Designing a minibinder against a ParB/Sulfiredoxin domain

The surface covered by this binder lay near the N-terminus of its target, a ParB/Sulfiredoxin domain-containing protein. It combined an exposed strand edge, several acidic side chains, and a neighbouring patch of loop and nonpolar residues. All the structures and binding effects described here were computed, and none was measured.

The target sequence: MKIITLHPEDVTVWGNRKRGIDPAAVDRIAASMADIGLRQPITVRVLDELEIDGEILCGAPVLVTGAHRLAAAKKLGWQAIDCIEIEGDEIDAELWEISENLHRLDLSKEQRDEHVRRYAELKEARRVQGGQSVQLESKREDGRGHQRKSVATEVAEETGLSARTVRRILHNEPSKAPPREVYDEREARRGRAMNAWNKLDEEDRAWFRDWIDTPIMDSRYD

The 86-residue starting binder: SILEPRRKPGSPRFVIRVPREYAAAGRLFYERLSASAQRRYDSGELDLAQVDRLLARQARRFQELAARLGPAELVRALEHFDYDEN

In silico complex, binder last:
Amino acid sequence: MKIITLHPEDVTVWGNRKRGIDPAAVDRIAASMADIGLRQPITVRVLDELEIDGEILCGAPVLVTGAHRLAAAKKLGWQAIDCIEIEGDEIDAELWEISENLHRLDLSKEQRDEHVRRYAELKEARRVQGGQSVQLESKREDGRGHQRKSVATEVAEETGLSARTVRRILHNEPSKAPPREVYDEREARRGRAMNAWNKLDEEDRAWFRDWIDTPIMDSRYD
Amino acid sequence: SILEPRRKPGSPRFVIRVPREYAAAGRLFYERLSASAQRRYDSGELDLAQVDRLLARQARRFQELAARLGPAELVRALEHFDYDEN
């Protein structure tokens, strides 16, 4: 992987439909880029050979991630944009794209799980494509777990998720109850209050109802 | 025009474009010329302006041969090209 600079107009964009580009998002990104520059390079791969419209391009950079940043750079009239050039084939490019998408803050749980499943699917395809999978498959039947990380372990390491989470997603199991990872403090506080209330007798419940309706004494000292 | 090289900013790397019937010729030309340009830039023999002149000259030679030769004949001619000339 290396840093290169390209003219925005020289970057080839594949499968770019209007649904893939949000003009309002491009405007917001362009405003940010004009103010503080490009904080995150776009990602490209350089193809030895690419056929477009009856022509062959050699050495063409093809966009992998950053379509909105590229569109914003074009809108701003930039003559150069910083890029990360990744190596590898179409599978490597899709793995890179998914990994970048998994770091988005607005990603829903369903979207994340779908990305993780796709990532694992591509890792499996890579193993079969590499030919070494055939030999490892025969040895794997005889020797469990001693030669190679599971796909779930590889996906976890490359995506930053826990191996348990990845395995759960790949086996389509529901996530564990929140108390292990994220504890809903509001829900826990409400539960503790309800439990305390349920232990009160009628006299103490009457006292407690009266207490919660009484103005807070601290306001008298303001 | 056929095979108009476009150099990347700040780099000896470039892109070419050829009609499909010239795919083999274009691939050979690109492979050999890009290796020459990169090597000579990295060694300090050429600066980027000199790389631009190299690309333009070799592209003209390609175009002149392509005007006279069919694709298969062009590939054979390109195998003997001096990609380091000038």

In the starting model, binder Ile16 and Val18 made backbone hydrogen bonds with target Cys58 and Ile56, pairing strand with strand. The loop preceding the binder's strand lay across target Thr5, Leu6, His7 and Asp10, while its first helix touched target Glu49, Ile56, Cys58 and Gly59. Each trial made a replacement in the reference, meaning the best design so far.

Trial 1 set V15I against the starting reference, and predicted binding was stronger. Binder Val15, in the loop just before the strand, had rested on target Gly59 and Ala60. Isoleucine touched Asp10, Gly59 and Pro61, while binder Arg6 and Arg20 gained packing against target Asp10 and Gly54, respectively. The extra carbon probably let the side chain span this patch more fully. V15I was carried forward.

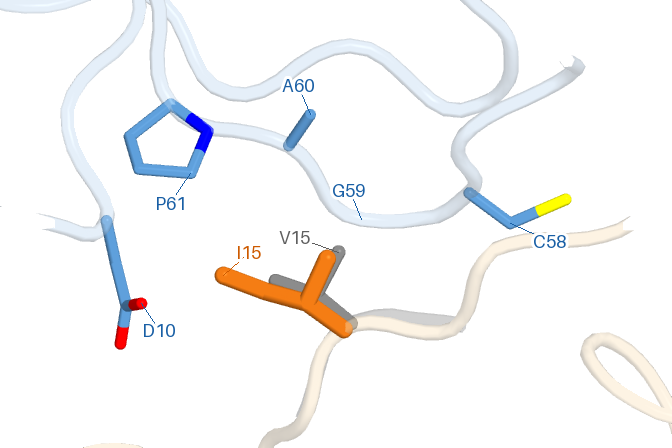
V15I near target Asp10, Gly59, Ala60 and Pro61, with the old side chain in gray, the new one in orange and target residues in blue. Throughout, dashed lines are the polar contacts of just the one model drawn; some don't hold up in repeat predictions, and the text doesn't count them.

Given A23L, the trial 2 variant was expected to fall short of the reference in binding the target. Binder Ala23, in the first helix, sat against target Ile56. Leucine kept that contact and reached Glu49, but the packing just gained by binder Arg6 and Arg20 disappeared. The larger side chain may have nudged the binder out of position, so alanine stayed.

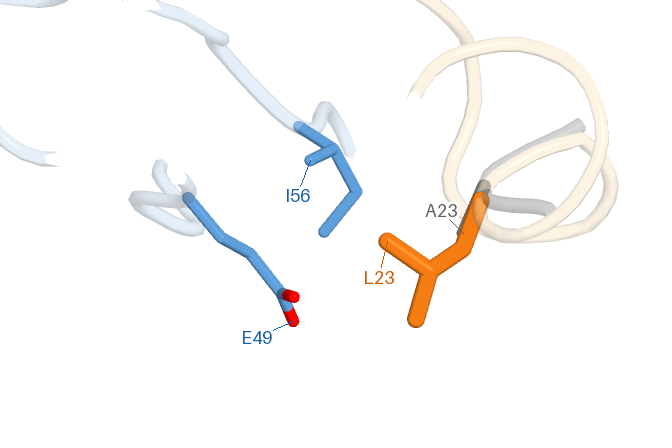
A23L beside target Glu49 and Ile56.

Trial 3 evaluated V18E, and this binder was predicted to bind far more weakly than the reference. Val18 had been hydrogen-bonded through its backbone to target Ile56. With glutamate there, no reliable bound arrangement emerged, leaving no new contacts to inspect. A negative charge in the pairing strand, close to an acidic part of the target, was a plausible cause. Valine was kept.

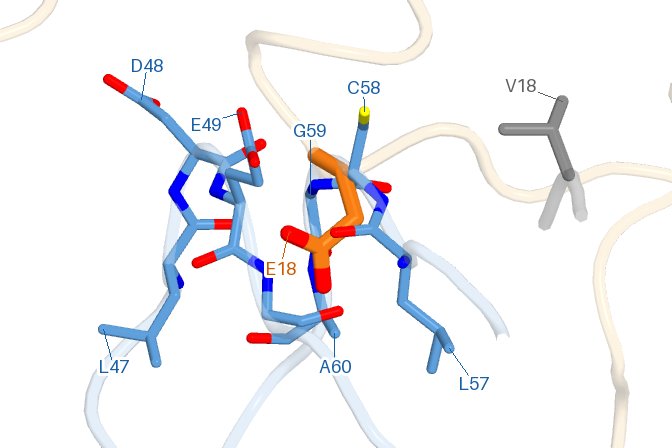
V18E laid onto the earlier design's pose, near target Asp48, Glu49, Leu57 and Cys58.

In a word, the prediction for I15Y in trial 4 was "worse". Tyrosine retained the binder isoleucine's contacts with target Asp10, Gly59 and Pro61, added Ala60, and formed a hydrogen bond to Asp10. However, binder Pro9 came away from target Thr5. The rigid ring may have been accommodated at the expense of the neighbouring loop, and Ile15 remained.

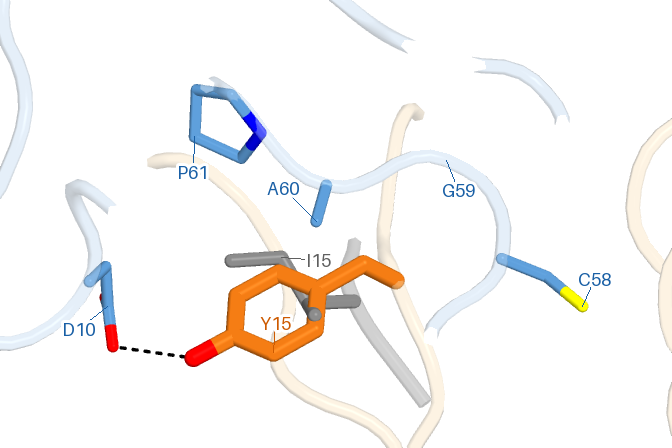
I15Y among target Asp10, Gly59, Ala60 and Pro61.

The K8F variant of trial 5 probably bound the target better, according to the computation. Lys8, in the binder's loop, had leaned on target Leu6 and hydrogen-bonded to the backbone of Gly59. Phenylalanine gave up that bond and settled against Leu6 and Pro61. The ring suited these nonpolar neighbours, although the gain could equally have come from removing a poorly placed positive charge. K8F joined the reference, in which binder Ile15 now also touched target Ala60.

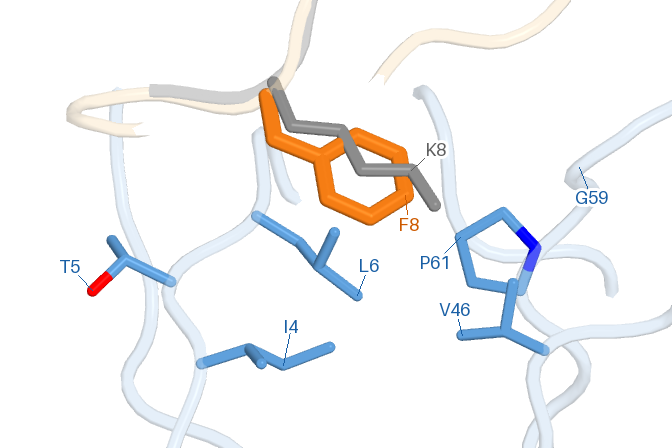
K8F near target Leu6, Gly59 and Pro61.

With R6L in place in trial 6, the modelled binder appeared to match the reference. Arg6, in the same binder loop, had packed against target Asp10 and formed a salt bridge with it, whereas leucine only grazed that residue. Water competes well for exposed charges, which may be why losing the pair cost so little. With no gain, Arg6 stayed.

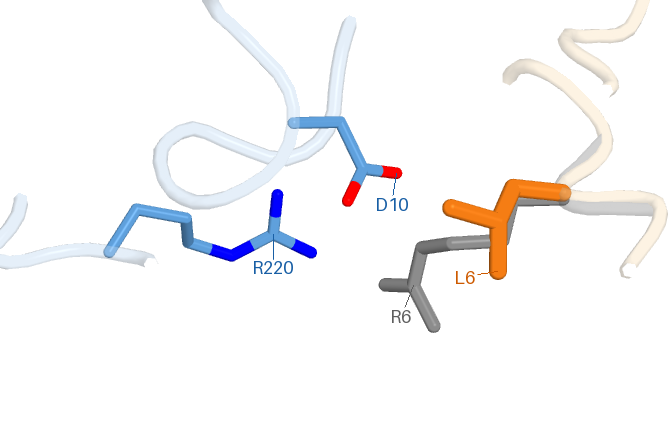
R6L with target Asp10 and Arg220.

Trial 7 compared I15P with the reference, and predicted binding was much weaker. Of the binder isoleucine's contacts with target Asp10, Gly59, Ala60 and Pro61, proline kept only Gly59. Besides having a short reach, proline restricts the backbone, which could have distorted the approach to the pairing strand. The replacement was dropped.

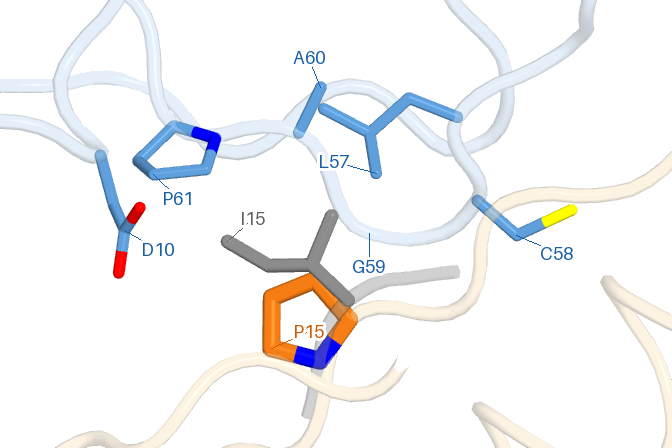
I15P near target Asp10, Gly59, Ala60 and Pro61.

In trial 8, P9V was expected to equal the reference. Binder Pro9 lay on target Thr5, Leu6 and His7. Valine, which has the backbone NH that proline lacks, made a backbone hydrogen bond with Thr5 and exchanged His7 for Ala80. Binder Phe8 gained target Ile4, while binder Ile15 lost Ala60. These shifts seemed to cancel, and Pro9 was retained.

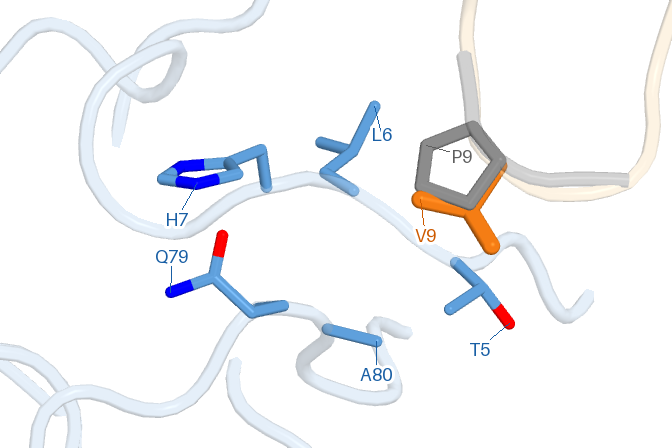
P9V beside target Thr5, Leu6, His7 and Ala80.

Trial 9 evaluated R17Q, which was computed to bind about as strongly as the reference. Arg17, in the binder's strand, lay across target Glu55 and Leu57 and formed a salt bridge with Glu55. Glutamine preserved the packing without the bridge, and binder Ile15 lost touch with target Gly59. The charge pair appeared dispensable, but the reference was unchanged.

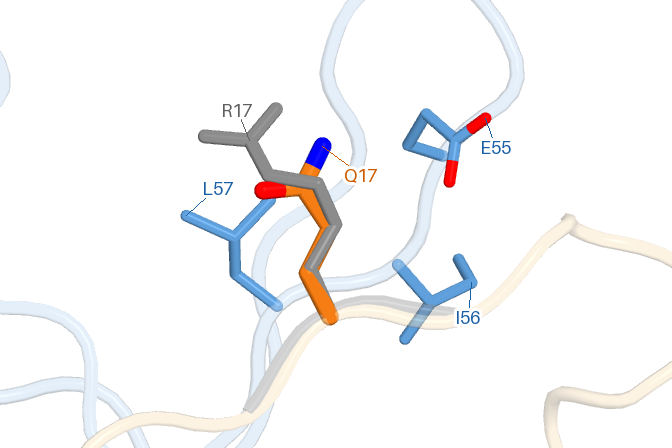
R17Q across from target Glu55, Ile56 and Leu57.

The one-word forecast for R7Q in trial 10 was "neutral". Both arginine and glutamine at this binder loop position merely brushed target His7, so there was probably little to gain or lose. Binder Ile15 slipped off target Ala60 without evident cost. Arg7 stayed.

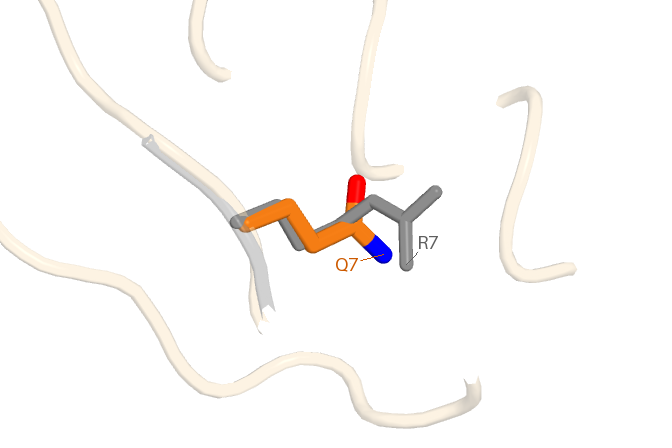
R7Q, with no target residue close enough to be drawn.

In trial 11, the R17K variant was predicted to bind about equally well. Lysine reproduced the binder arginine's packing on target Glu55 and Leu57, along with the salt bridge to Glu55. One long, positive side chain stood in for another, and the replacement was not adopted.

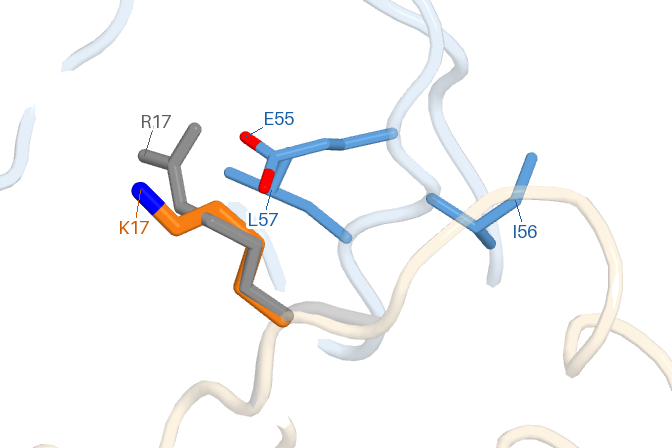
R17K next to target Glu55 and Leu57.

With I15M in trial 12, the binder appeared in the model to keep pace with the reference. Methionine held on to target Asp10, Gly59 and Ala60 but missed Pro61, and binder Arg6 lost its packing on Asp10. A flexible nonpolar chain seemed to cover this patch adequately, without the bulk of tyrosine or the constraint of proline. Ile15 was kept.

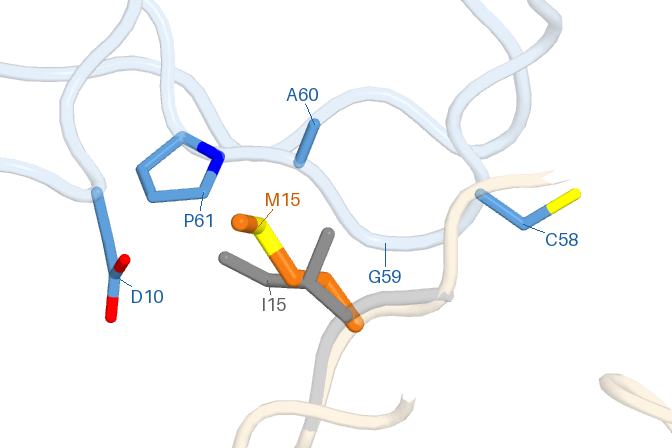
I15M among target Asp10, Gly59, Ala60 and Pro61.

Trial 13 set R17N against the reference, and predicted binding was equivalent. The short asparagine still touched target Leu57 but lost both the packing and the salt bridge that binder Arg17 had made with Glu55. This suggested that Glu55 contributed little through this position. Arginine remained.

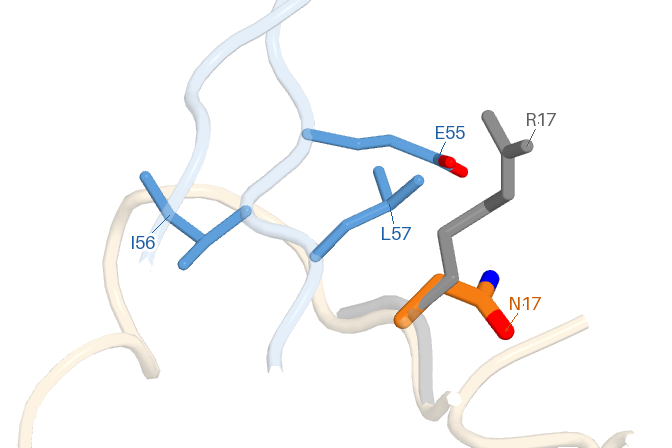
R17N near target Glu55 and Leu57.

Given A67R, the trial 14 variant was expected to bind on a par with the reference. Position 67 sat in the binder's second helix, where neither alanine nor arginine made lasting contact with the target. The added charge apparently had no partner to act on, and it was not carried forward.

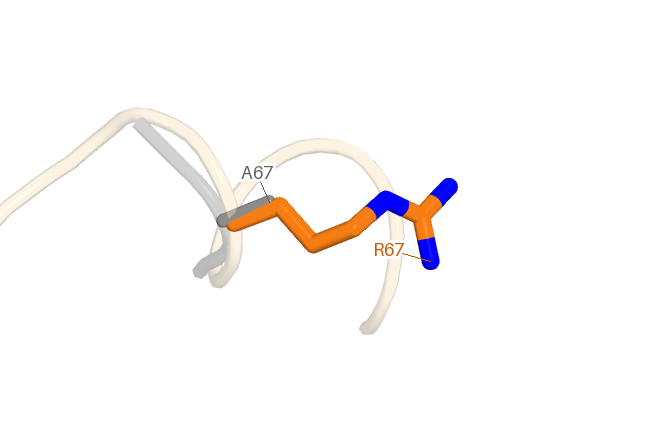
A67R, with no target residue near enough to be shown.

Trial 15 evaluated F8W, and the computed binding was about as strong as the reference's. Binder Phe8 had touched target Leu6 and Pro61. Tryptophan kept Leu6 and traded Pro61 for Ile4 and Val46, while binder Ile15 lost target Gly59 and Ala60. The larger ring seemed to redistribute the packing without improving it, so Phe8 stayed.

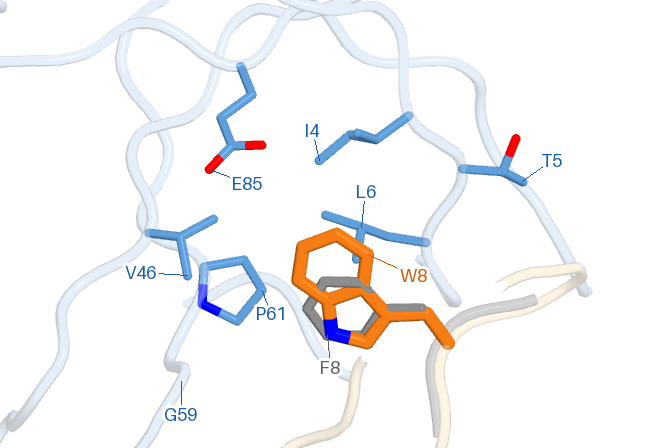
F8W among target Ile4, Leu6, Val46 and Pro61.

For P9L in trial 16, the prediction came down to "neutral". Like valine, leucine at this binder position made a backbone hydrogen bond with target Thr5, kept Thr5 and Leu6 packing, and swapped His7 for Ala80. Binder Phe8 reached target Ile4, but binder Ile15 and Ile16 lost their packing on Gly59 and Cys58, respectively. Gains in the loop may again have been offset nearby, and Pro9 remained.

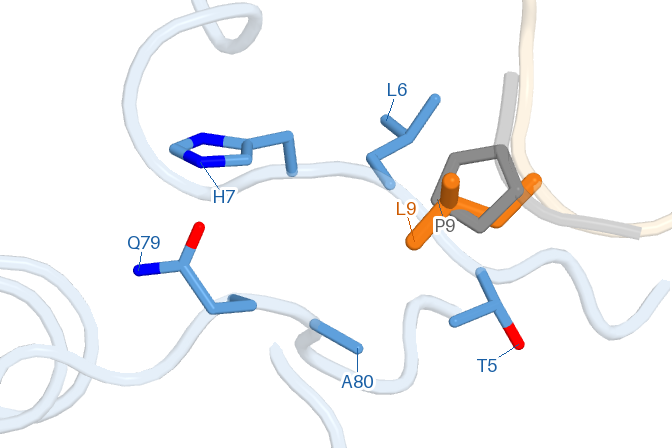
P9L beside target Thr5, Leu6, His7 and Ala80.

The V18F variant of trial 17 probably bound about as well as the reference, going by the model. Phenylalanine preserved the binder valine's backbone hydrogen bond with target Ile56 and packed against Cys58, which binder Ile16 stopped doing. Room for this ring suggested that glutamate's trouble had been its chemistry more than its size. Val18 was retained.

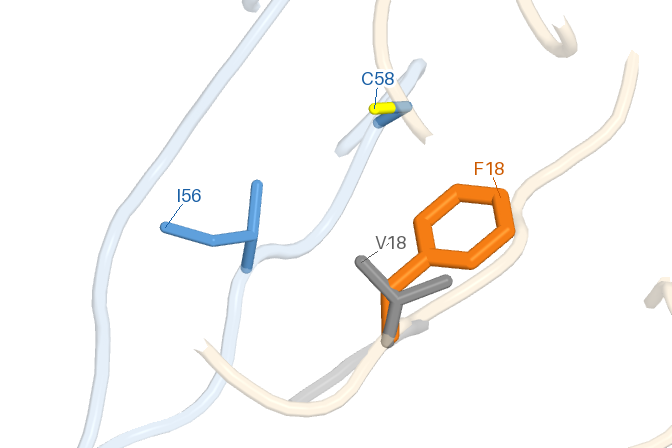
V18F next to target Ile56 and Cys58.

With F8E in place in trial 18, the binder was predicted to match the reference. Glutamate kept phenylalanine's contact with target Leu6, lost Pro61, hydrogen-bonded to the backbone of His7, and touched Asp10 despite their like charges. Binder Pro9 and Arg13 gained packing on target Ala80 and Ile4, respectively, while binder Ile15 and Arg20 lost it on Ala60 and Glu51. The contacts did not clearly explain the tie, but it suggested that the K8F gain owed something to removing lysine. Phe8 stayed.

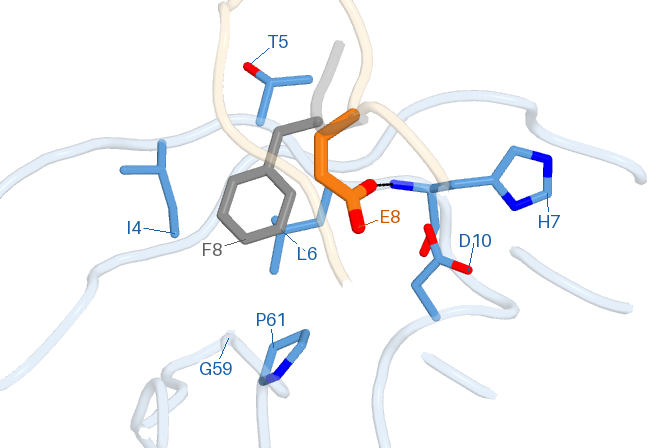
F8E near target Leu6, His7, Asp10 and Pro61.

The best design overall was V15I+K8F, which had a confidently modelled interface and was predicted to bind far better than the starting binder.

Its sequence: SILEPRRFPGSPRFIIRVPREYAAAGRLFYERLSASAQRRYDSGELDLAQVDRLLARQARRFQELAARLGPAELVRALEHFDYDEN

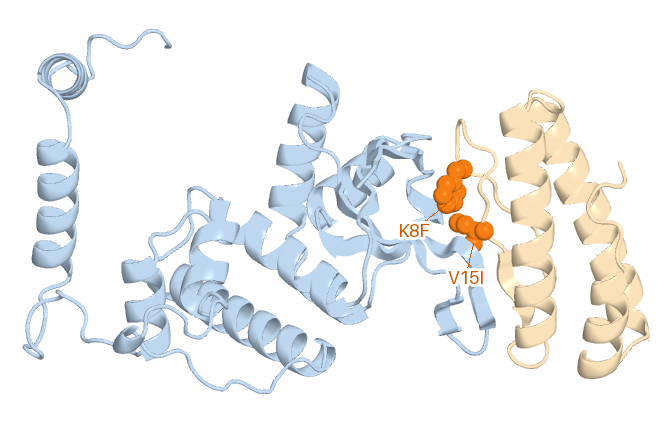
The whole final complex, with the target in pale blue, the binder in pale orange and the side chains changed by V15I+K8F as orange spheres.

The predictions favored a binder whose residues 16 and 18 paired their backbones with target Cys58 and Ile56, with a nonpolar side chain, valine or phenylalanine, at 18. Binder position 15 did best with isoleucine or methionine over target Asp10, Gly59 and Ala60. At binder position 8, against target Leu6, phenylalanine was preferred to lysine, though tryptophan and glutamate served about as well as phenylalanine. A small alanine suited position 23 against target Ile56.

Binder positions 6, 7, 9, 17 and 67 tolerated the replacements tried, and the salt bridges to target Asp10 and Glu55 each looked optional. Those from binder Arg13, Arg20 and Arg27 to target Glu85, Glu51 and Glu49 went untested. The predictions argued most strongly against glutamate at 18 and proline at 15, and also against tyrosine at 15 and leucine at 23, even though those larger side chains touched more of the target.